Side-chain replacements in a minibinder against cyanobacterial RuvC

The site on RuvC, a crossover junction endodeoxyribonuclease from Cyanobacteriota, posed a problem of mixed chemistry. Acidic side chains lay close to hydrophobic ones across a helix and neighbouring strands, so a binder had to cover nonpolar surface without leaving buried charges unpaired. All structures and changes in binding described here were computed, and none was checked by experiment.

Target sequence: MLTLQGKVILGIDPAIATIGYGAIQDDHVLDYGVIVTPAKSSIYDRLKQIHDDICELCQILKPDVVALEMPFFSREMTSANKVLRALGVIELALGECGLSEPIFLHQSQVKASVAKYGAQKSEIQQAVMMIFGLDAPPKPDDAADGLAIAFAAQSGARANVK

Starting binder, 66 residues: SLERDREVRRTVRSLEDLIRRLGEPDPKKALKKIMRLLRRRHPDASEEMSARVRAGLRAFLRREYA

Here is the predicted structure of the unmutated complex.
């Protein structure tokens, strides 16, 4: 049971092609964006970029807590292998930065925290805009997922303190 | 055009706040780090937008580190 008041929380949506991230502190958005790896690059180069970019984000944003959404895989999903490898590289980079183990959240927890169970991507983007008082939904679109993950982690800690 | 100008100004202001939080004593290093964040926030940013943001940040850094 943890209070996250005053803590910098970095939310990350693991993927291989486009990783959304968002960093918040209390009700402030510190930063958000995406890590984009080119599909034409080798898997080694893509994973190295993810590693290096996560390290740089941690050095700049200095998060106290990192939250990761657990990848959800159907049996039909062809990219599951690459997403799991990307997740491992993200965790390695976080560990190298001296961070405690991340908070893992299921997609349903994130959706329920920011909007509603079964929420669509556009509903998540609108909810994030409203929660943080942004002038427009975050662009790139995937950055909203990072902010949603960070908010869900923060909201869970507040509920647990109760 | 007015929309683009507004976006540039909003971007510069948010990055100014992050520079203050970063606490980097060397303004050249601060600018380098922040410009890499810009690429992640705006991966499709034009050369013009990037140059305008950089110019705004340089002006800010001259004031802040004076």
């Amino acid at each position: 049971m943890l209070t996250l008041q005053g803590k910098v929380i970095l939310g990350i949506d693991p993927a291989i092609a486009t990783i959304g991230y968002g960093a918040i502190q209390d009700d402030h958005v510190l930063d958000y964006g995406v890590i984009v790896t080119p599909a034409k690059s080798s898997i080694y180069d893509r994973l190295k970029q993810i590693h290096d970019d996560i390290c740089e984000l941690c050095q700049i944003l200095k998060p106290d807590v990192v939250a990761l959404e657990m990848p959800f895989f159907s049996r039909e999903m062809t990219s599951a292998n690459k997403v799991l490898r990307a997740l491992g590289v993200i965790e390695l980079a976080l560990g190298e930065c001296g961070l405690s183990e991340p908070i893992f959240l299921h997609q349903s927890q994130v959706k329920a925290s920011v909007a509603k169970y079964g929420a669509q991507k556009s509903e998540i983007q609108q909810a994030v805009m409203m929660i943080f008082g942004l002038d427009a939904p975050p662009k790139p679109d995937d950055a909203a997922d990072g902010l949603a993950i960070a908010f869900a982690a923060q909201s869970g800690a507040r509920a647990n303190v109760k | 055009s007015l929309e683009r100008d507004r976006e540039v100004r909003r971007t510069v202001r948010s990055l100014e706040d992050l520079i203050r939080r970063l606490g980097e004593p060397d303004p050249k290093k601060a600018l380098k780090k922040i410009m890499r964040l810009l690429r992640r926030r705006h991966p499709d940013a034009s050369e013009e937008m990037s140059a305008r943001v950089r110019a705004g940040l340089r002006a800010f850094l001259r004031r802040e580190y004076a």

In the starting model, the binder's second helix supplied the salt bridges: Arg36 to target Glu56, Arg40 to target Asp53 and Glu56, and Arg41 to target Asp31. Binder Leu18, Leu22 and Leu37 covered the surface around target Asp31 and Ile60, while binder Pro43 rested on target Val34 and Pro140.

Variant 1. Aspartate went in place of binder Arg40, which, besides its salt bridges, lay against target Tyr21 and shared a backbone hydrogen bond with target Val34. The variant scored far below the starting design and could not be placed reliably on the target. A carboxylate facing Asp53 and Glu56 probably turned attraction into repulsion, and the shorter side chain would also have offered less to the tyrosine ring.

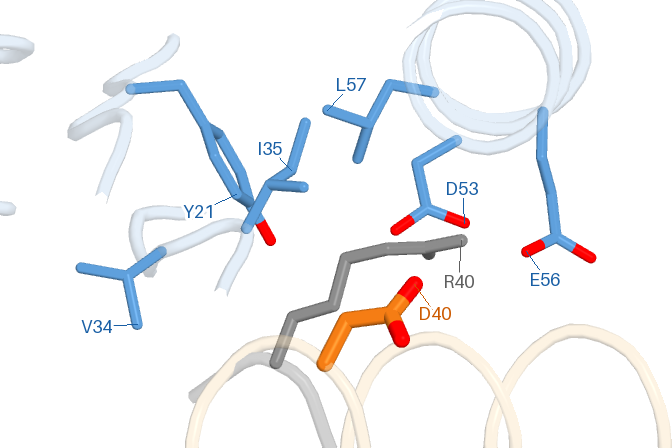
Aspartate (orange) in place of Arg40 (gray), superimposed on the earlier pose, with target residues including Tyr21, Asp53 and Glu56 in blue. In every panel, a dashed line is a polar contact in that particular model; the description keeps to bonds found in a majority of the models.

Variant 2. The binder received tryptophan in place of Leu18 and histidine in place of Arg41. Both original residues met target Asp31, the leucine by packing and the arginine by charge. Predicted binding was greatly reduced, and no dependable binding mode emerged. Histidine, shorter and mostly neutral, was unlikely to preserve the salt bridge, although the bulky indole could equally have been responsible.

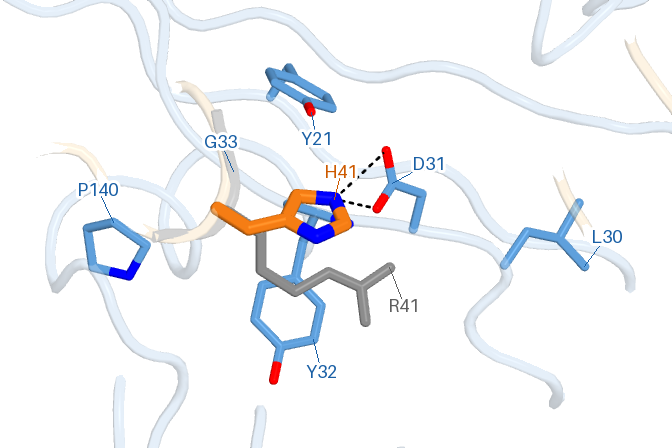
Histidine in place of Arg41, near target Asp31 and Tyr32.

Variant 3. The first helix took isoleucine in place of Arg21 and tryptophan in place of Leu22. The arginine had only grazed target Val8, Leu30, Leu61 and Lys62, whereas the leucine sat against target Ile60. The calculation strongly disfavored the pair and left the binder's position uncertain. A large, rigid ring may have crowded Ile60, but its effect could not be separated from the loss of the arginine.

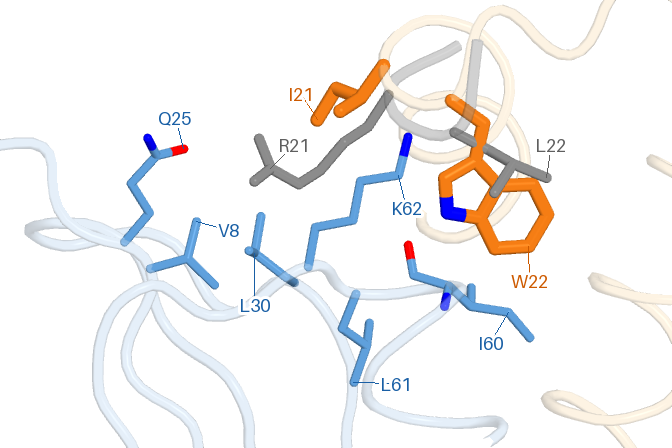
Isoleucine in place of Arg21 and tryptophan in place of Leu22, overlaid on the earlier pose beside target Ile60, Leu61 and Lys62.

Variant 4. Leucine stood in place of Arg40 and tryptophan in place of Arg41, the binder residues that between them paired with target Asp31, Asp53 and Glu56. The predicted effect was strongly negative, with no trustworthy model of the complex. Hydrophobic side chains presumably could not compensate these carboxylates for the water they would lose on binding.

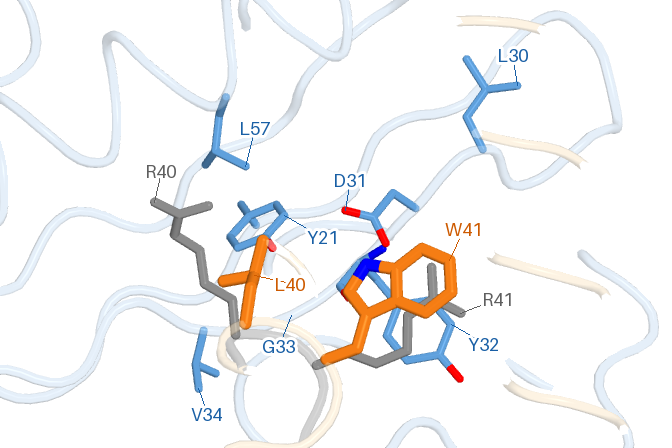
Leucine in place of Arg40 and tryptophan in place of Arg41, overlaid on the earlier pose near target Tyr21, Asp31 and Val34.

Variant 5. Valine was put in place of both Leu18 and Arg41, which approached target Asp31 from the binder's first and second helices. This variant scored far below the start and had no well-defined placement. Valine has a short reach, no charge and a modest helix propensity, any of which might have mattered. As in variant 2, the two positions changed together, so their contributions remained entangled.

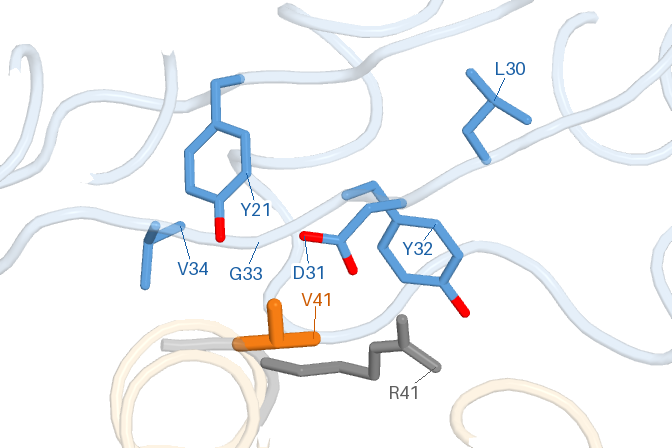
Valine in place of Arg41, superimposed on the earlier pose near target Asp31 and Tyr32.

Variant 6. The replacements were glutamate in place of Arg21, at the fringe of the interface, and arginine in place of Leu37, which touched target Asp31 and Ile60. Predicted binding was sharply reduced, and the complex could not be modelled with confidence. The new arginine may have forced a long, charged group against nonpolar surface, while the glutamate brought negative charge toward an already acidic site.

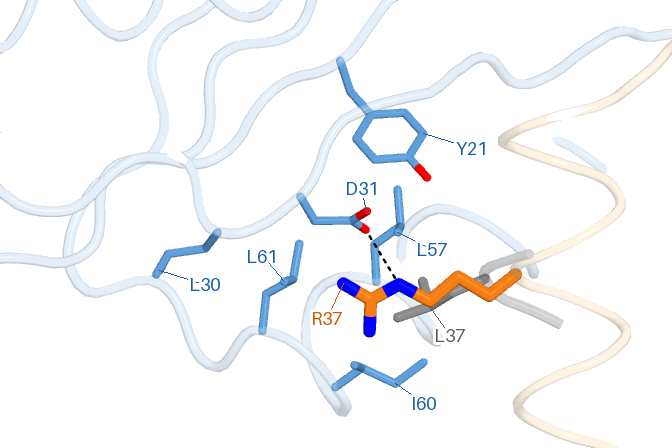
Arginine in place of Leu37, with target Asp31, Leu57, Ile60 and Leu61.

Variant 7. Alanine in place of Leu22 shortened a binder side chain that lay on target Ile60. Predicted binding was greatly improved, and this became the best design so far. Ala22 still touched Ile60, and binder Arg21 now lay against target Ile60 and Leu61, hydrogen-bonding to the latter's backbone. Removing the branched side chain probably let the first helix settle more snugly against the target.

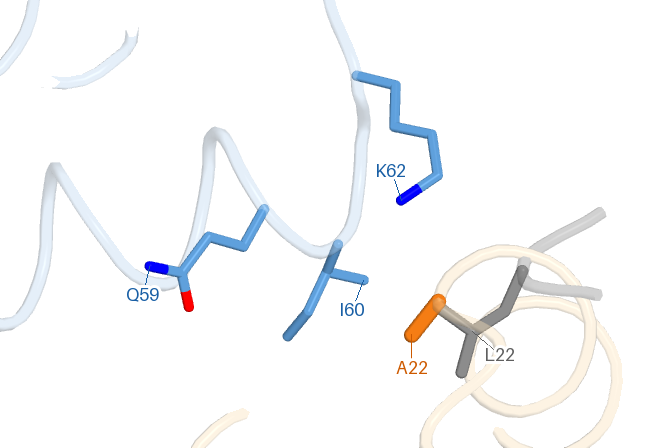
Alanine in place of Leu22, beside target Gln59, Ile60 and Lys62.

Variant 8. The Ala22 design received arginine in place of Leu37, which contacted target Ile60, and threonine in place of Met49, a third-helix residue with no persistent target contact. The combination was heavily disfavored by the calculation, and no convincing arrangement was found. Arginine at position 37 had now fared badly with different partners, which suggested, without isolating it, that a bulky cation fitted poorly there.

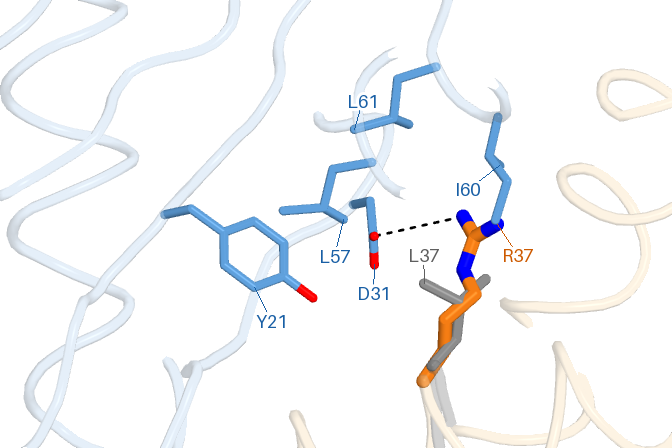
Arginine in place of Leu37, near target Tyr21, Leu57 and Ile60.

Variant 9. Methionine went in place of Arg21 and lysine in place of Arg40. The former arginine had engaged target Ile60 and Leu61, and the latter target Tyr21, Val34, Asp53 and Glu56. The variant scored far below the best design so far, with its orientation unresolved. Methionine's side chain cannot donate a hydrogen bond, and lysine keeps the charge but lacks the flat guanidinium group with its multiple donors. Either loss might have sufficed.

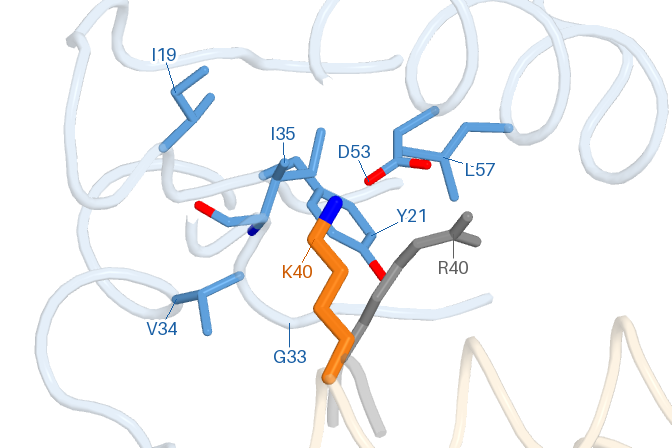
Lysine in place of Arg40, overlaid on the earlier pose with target Tyr21, Val34 and Asp53.

Variant 10. Glutamate in place of Lys28 reversed a charge on the binder's second helix, at a position with no lasting target contact. The predicted effect was negative. Glu28 also stayed clear of the target, but binder Lys33 lost its packing on target Glu56, while binder Leu18 reached target Leu61 and binder Arg41 hydrogen-bonded to the backbone of target Tyr32. These shifts did not clearly explain the result; weaker long-range attraction to the acidic site was one possibility.

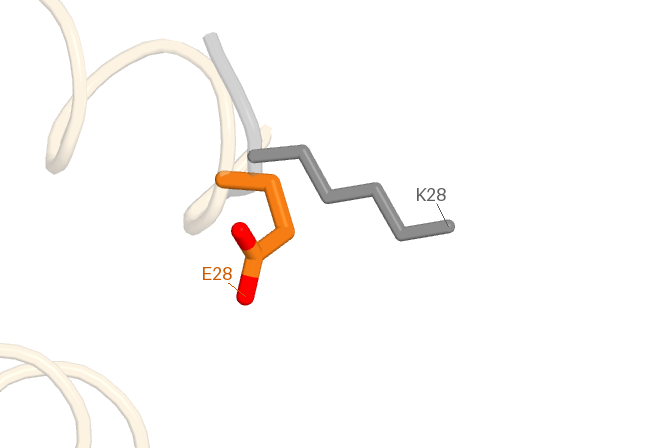
Glutamate in place of Lys28, with no target residue near enough to show.

Variant 11. Alanine was introduced in place of both Arg13, which had no regular partner on the target, and Leu37, which leaned on target Ile60. The calculation favored this variant, and both replacements were carried forward. Neither alanine held a target contact, and binder Arg40 lost its packing on target Asp53. However, binder Leu18 now reached target Ile60, and binder Arg21 and Ala22 made backbone hydrogen bonds to target Lys62. Less bulk at position 37 may have let the first helix reseat, although a contribution from Ala13 could not be excluded.

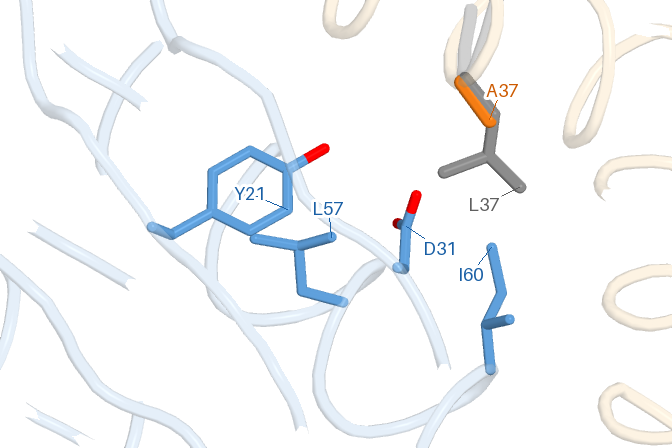
Alanine in place of Leu37, with target Tyr21, Asp31, Leu57 and Ile60.

Variant 12. The binder took glutamate in place of Arg9 and alanine in place of Glu48, neither of which had consistently touched the target. Predicted binding was much reduced. The new residues also remained outside the interface, yet binder Arg21 lost its hold on target Ile60 and Leu61, including the hydrogen bond, while binder Leu18 met Leu61 and binder Ile19 met Ile60. The effect seemed indirect, perhaps through altered charge interactions within the binder that shifted its first helix.

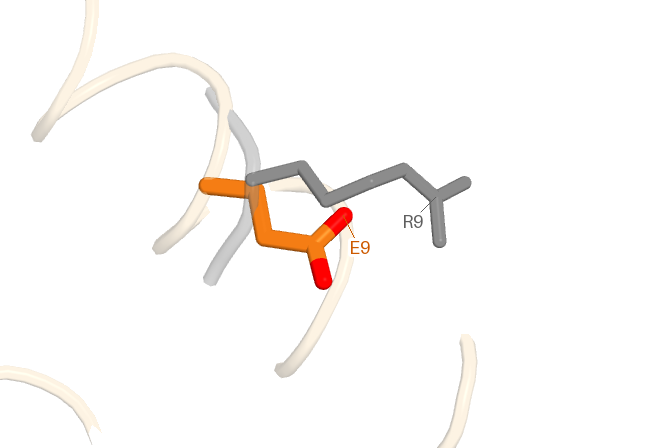
Glutamate in place of Arg9, with the earlier binder superimposed on the new pose and no target residue within drawing range.

Variant 13. Alanine in place of Asp17 was combined with methionine in place of Ile34, again at binder positions lacking stable target contacts. The variant scored above the best design so far and succeeded it. Binder Met34 and Lys33 now packed against target Ile60, which binder Arg21 no longer touched, and Ala17 stayed off the interface. The longer, flexible methionine probably reached surface that isoleucine could not, though removing an acidic residue may also have helped.

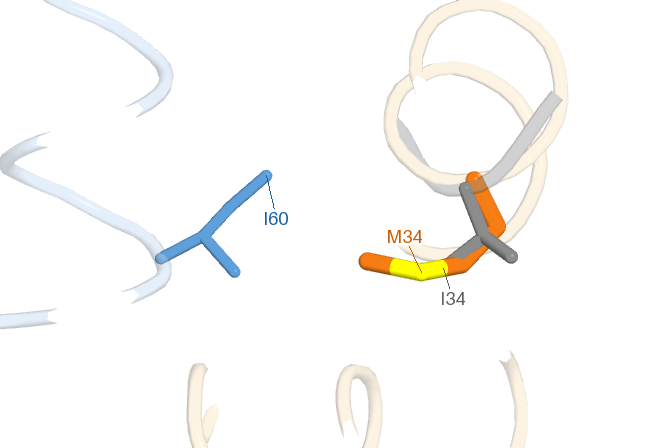
Methionine in place of Ile34, next to target Ile60.

Variant 14. Methionine went in place of Ala22, which touched target Ile60 and hydrogen-bonded through its backbone to target Lys62, and leucine went in place of Arg58, outside the interface on the third helix. Predicted binding was essentially unchanged, and neither replacement was kept. Met22 preserved the alanine's contacts, while binder Lys33 lost Ile60. Small size was therefore probably not the whole story at position 22: an unbranched, flexible chain may have found room where leucine or tryptophan could not.

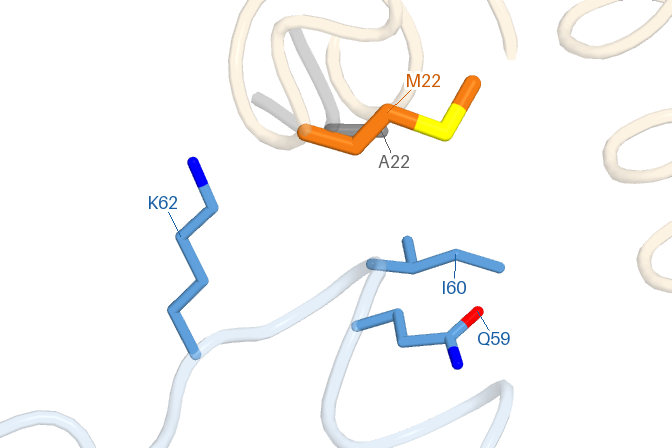
Methionine in place of Ala22, beside target Gln59, Ile60 and Lys62.

Variant 15. Arginine in place of Lys33 retained the charge of a binder residue that lay across target Glu56 and Ile60. The predicted effect was about neutral, so the lysine stayed. Arg33 gave up that packing and formed a hydrogen bond to target Gln59, apparently an even exchange.

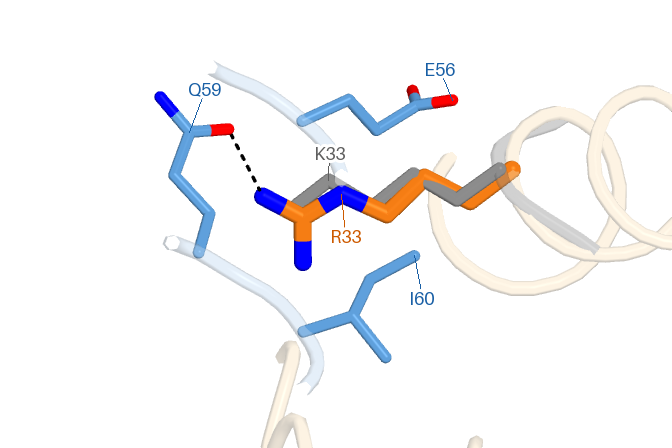
Arginine in place of Lys33, with target Glu56, Gln59 and Ile60.

Variant 16. Glutamate was put in place of binder Leu18, which rested against target Asp31 and Ile60. The calculation strongly disfavored it and yielded no reliable complex. A carboxylate there would probably have been repelled by the aspartate and poorly solvated beside the isoleucine.

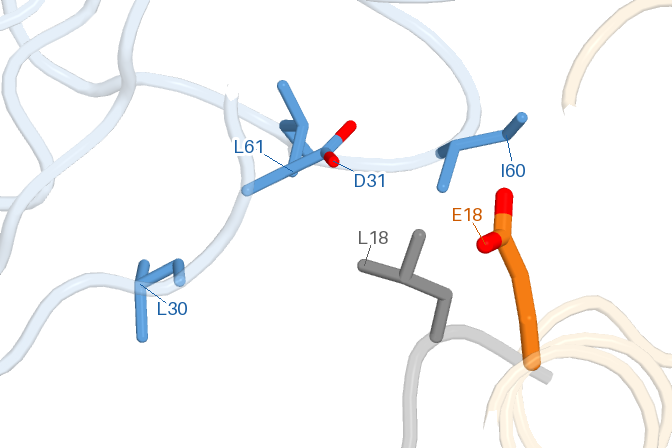
Glutamate in place of Leu18, near target Leu30, Asp31, Ile60 and Leu61.

The best design overall was variant 13, which scored far above the start and had a confidently predicted interface. It carried alanine in place of Arg13, Asp17, Leu22 and Leu37, and methionine in place of Ile34.

Final sequence: SLERDREVRRTVASLEALIRRAGEPDPKKALKKMMRALRRRHPDASEEMSARVRAGLRAFLRREYA

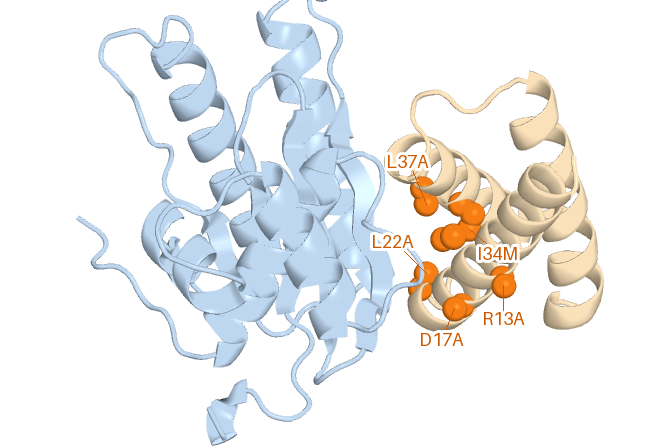
The final complex, with the target in pale blue, the binder in pale orange and the side chains that differ from the start as orange spheres.

The predictions favored a binder that met the target's acids with arginines. Binder Arg40 was central, pairing with target Asp53 and Glu56, hydrogen-bonding to Tyr21 and the Val34 backbone, and lying against Leu57. Binder Arg41 engaged target Asp31 and Tyr32. Every variant lacking either arginine scored far lower, although only Arg40 was replaced alone. Binder Arg36, paired with target Glu56, and binder Pro43, on target Val34, Val36 and Pro140, were never varied.

Around target Ile60, the predictions favored nonpolar contact without crowding: leucine at binder position 18, alanine or a flexible methionine at 22 and, on the evidence of paired replacements, methionine at 34 and alanine at 37. Lysine and arginine served about equally at 33. The favored arrangement also kept binder Arg21 against target Leu61, with the first helix's backbone within reach of target Lys62. Variants carrying tryptophan at 18 or 22, arginine at 37 or a new acidic residue were disfavored, even when that acid lay outside the interface.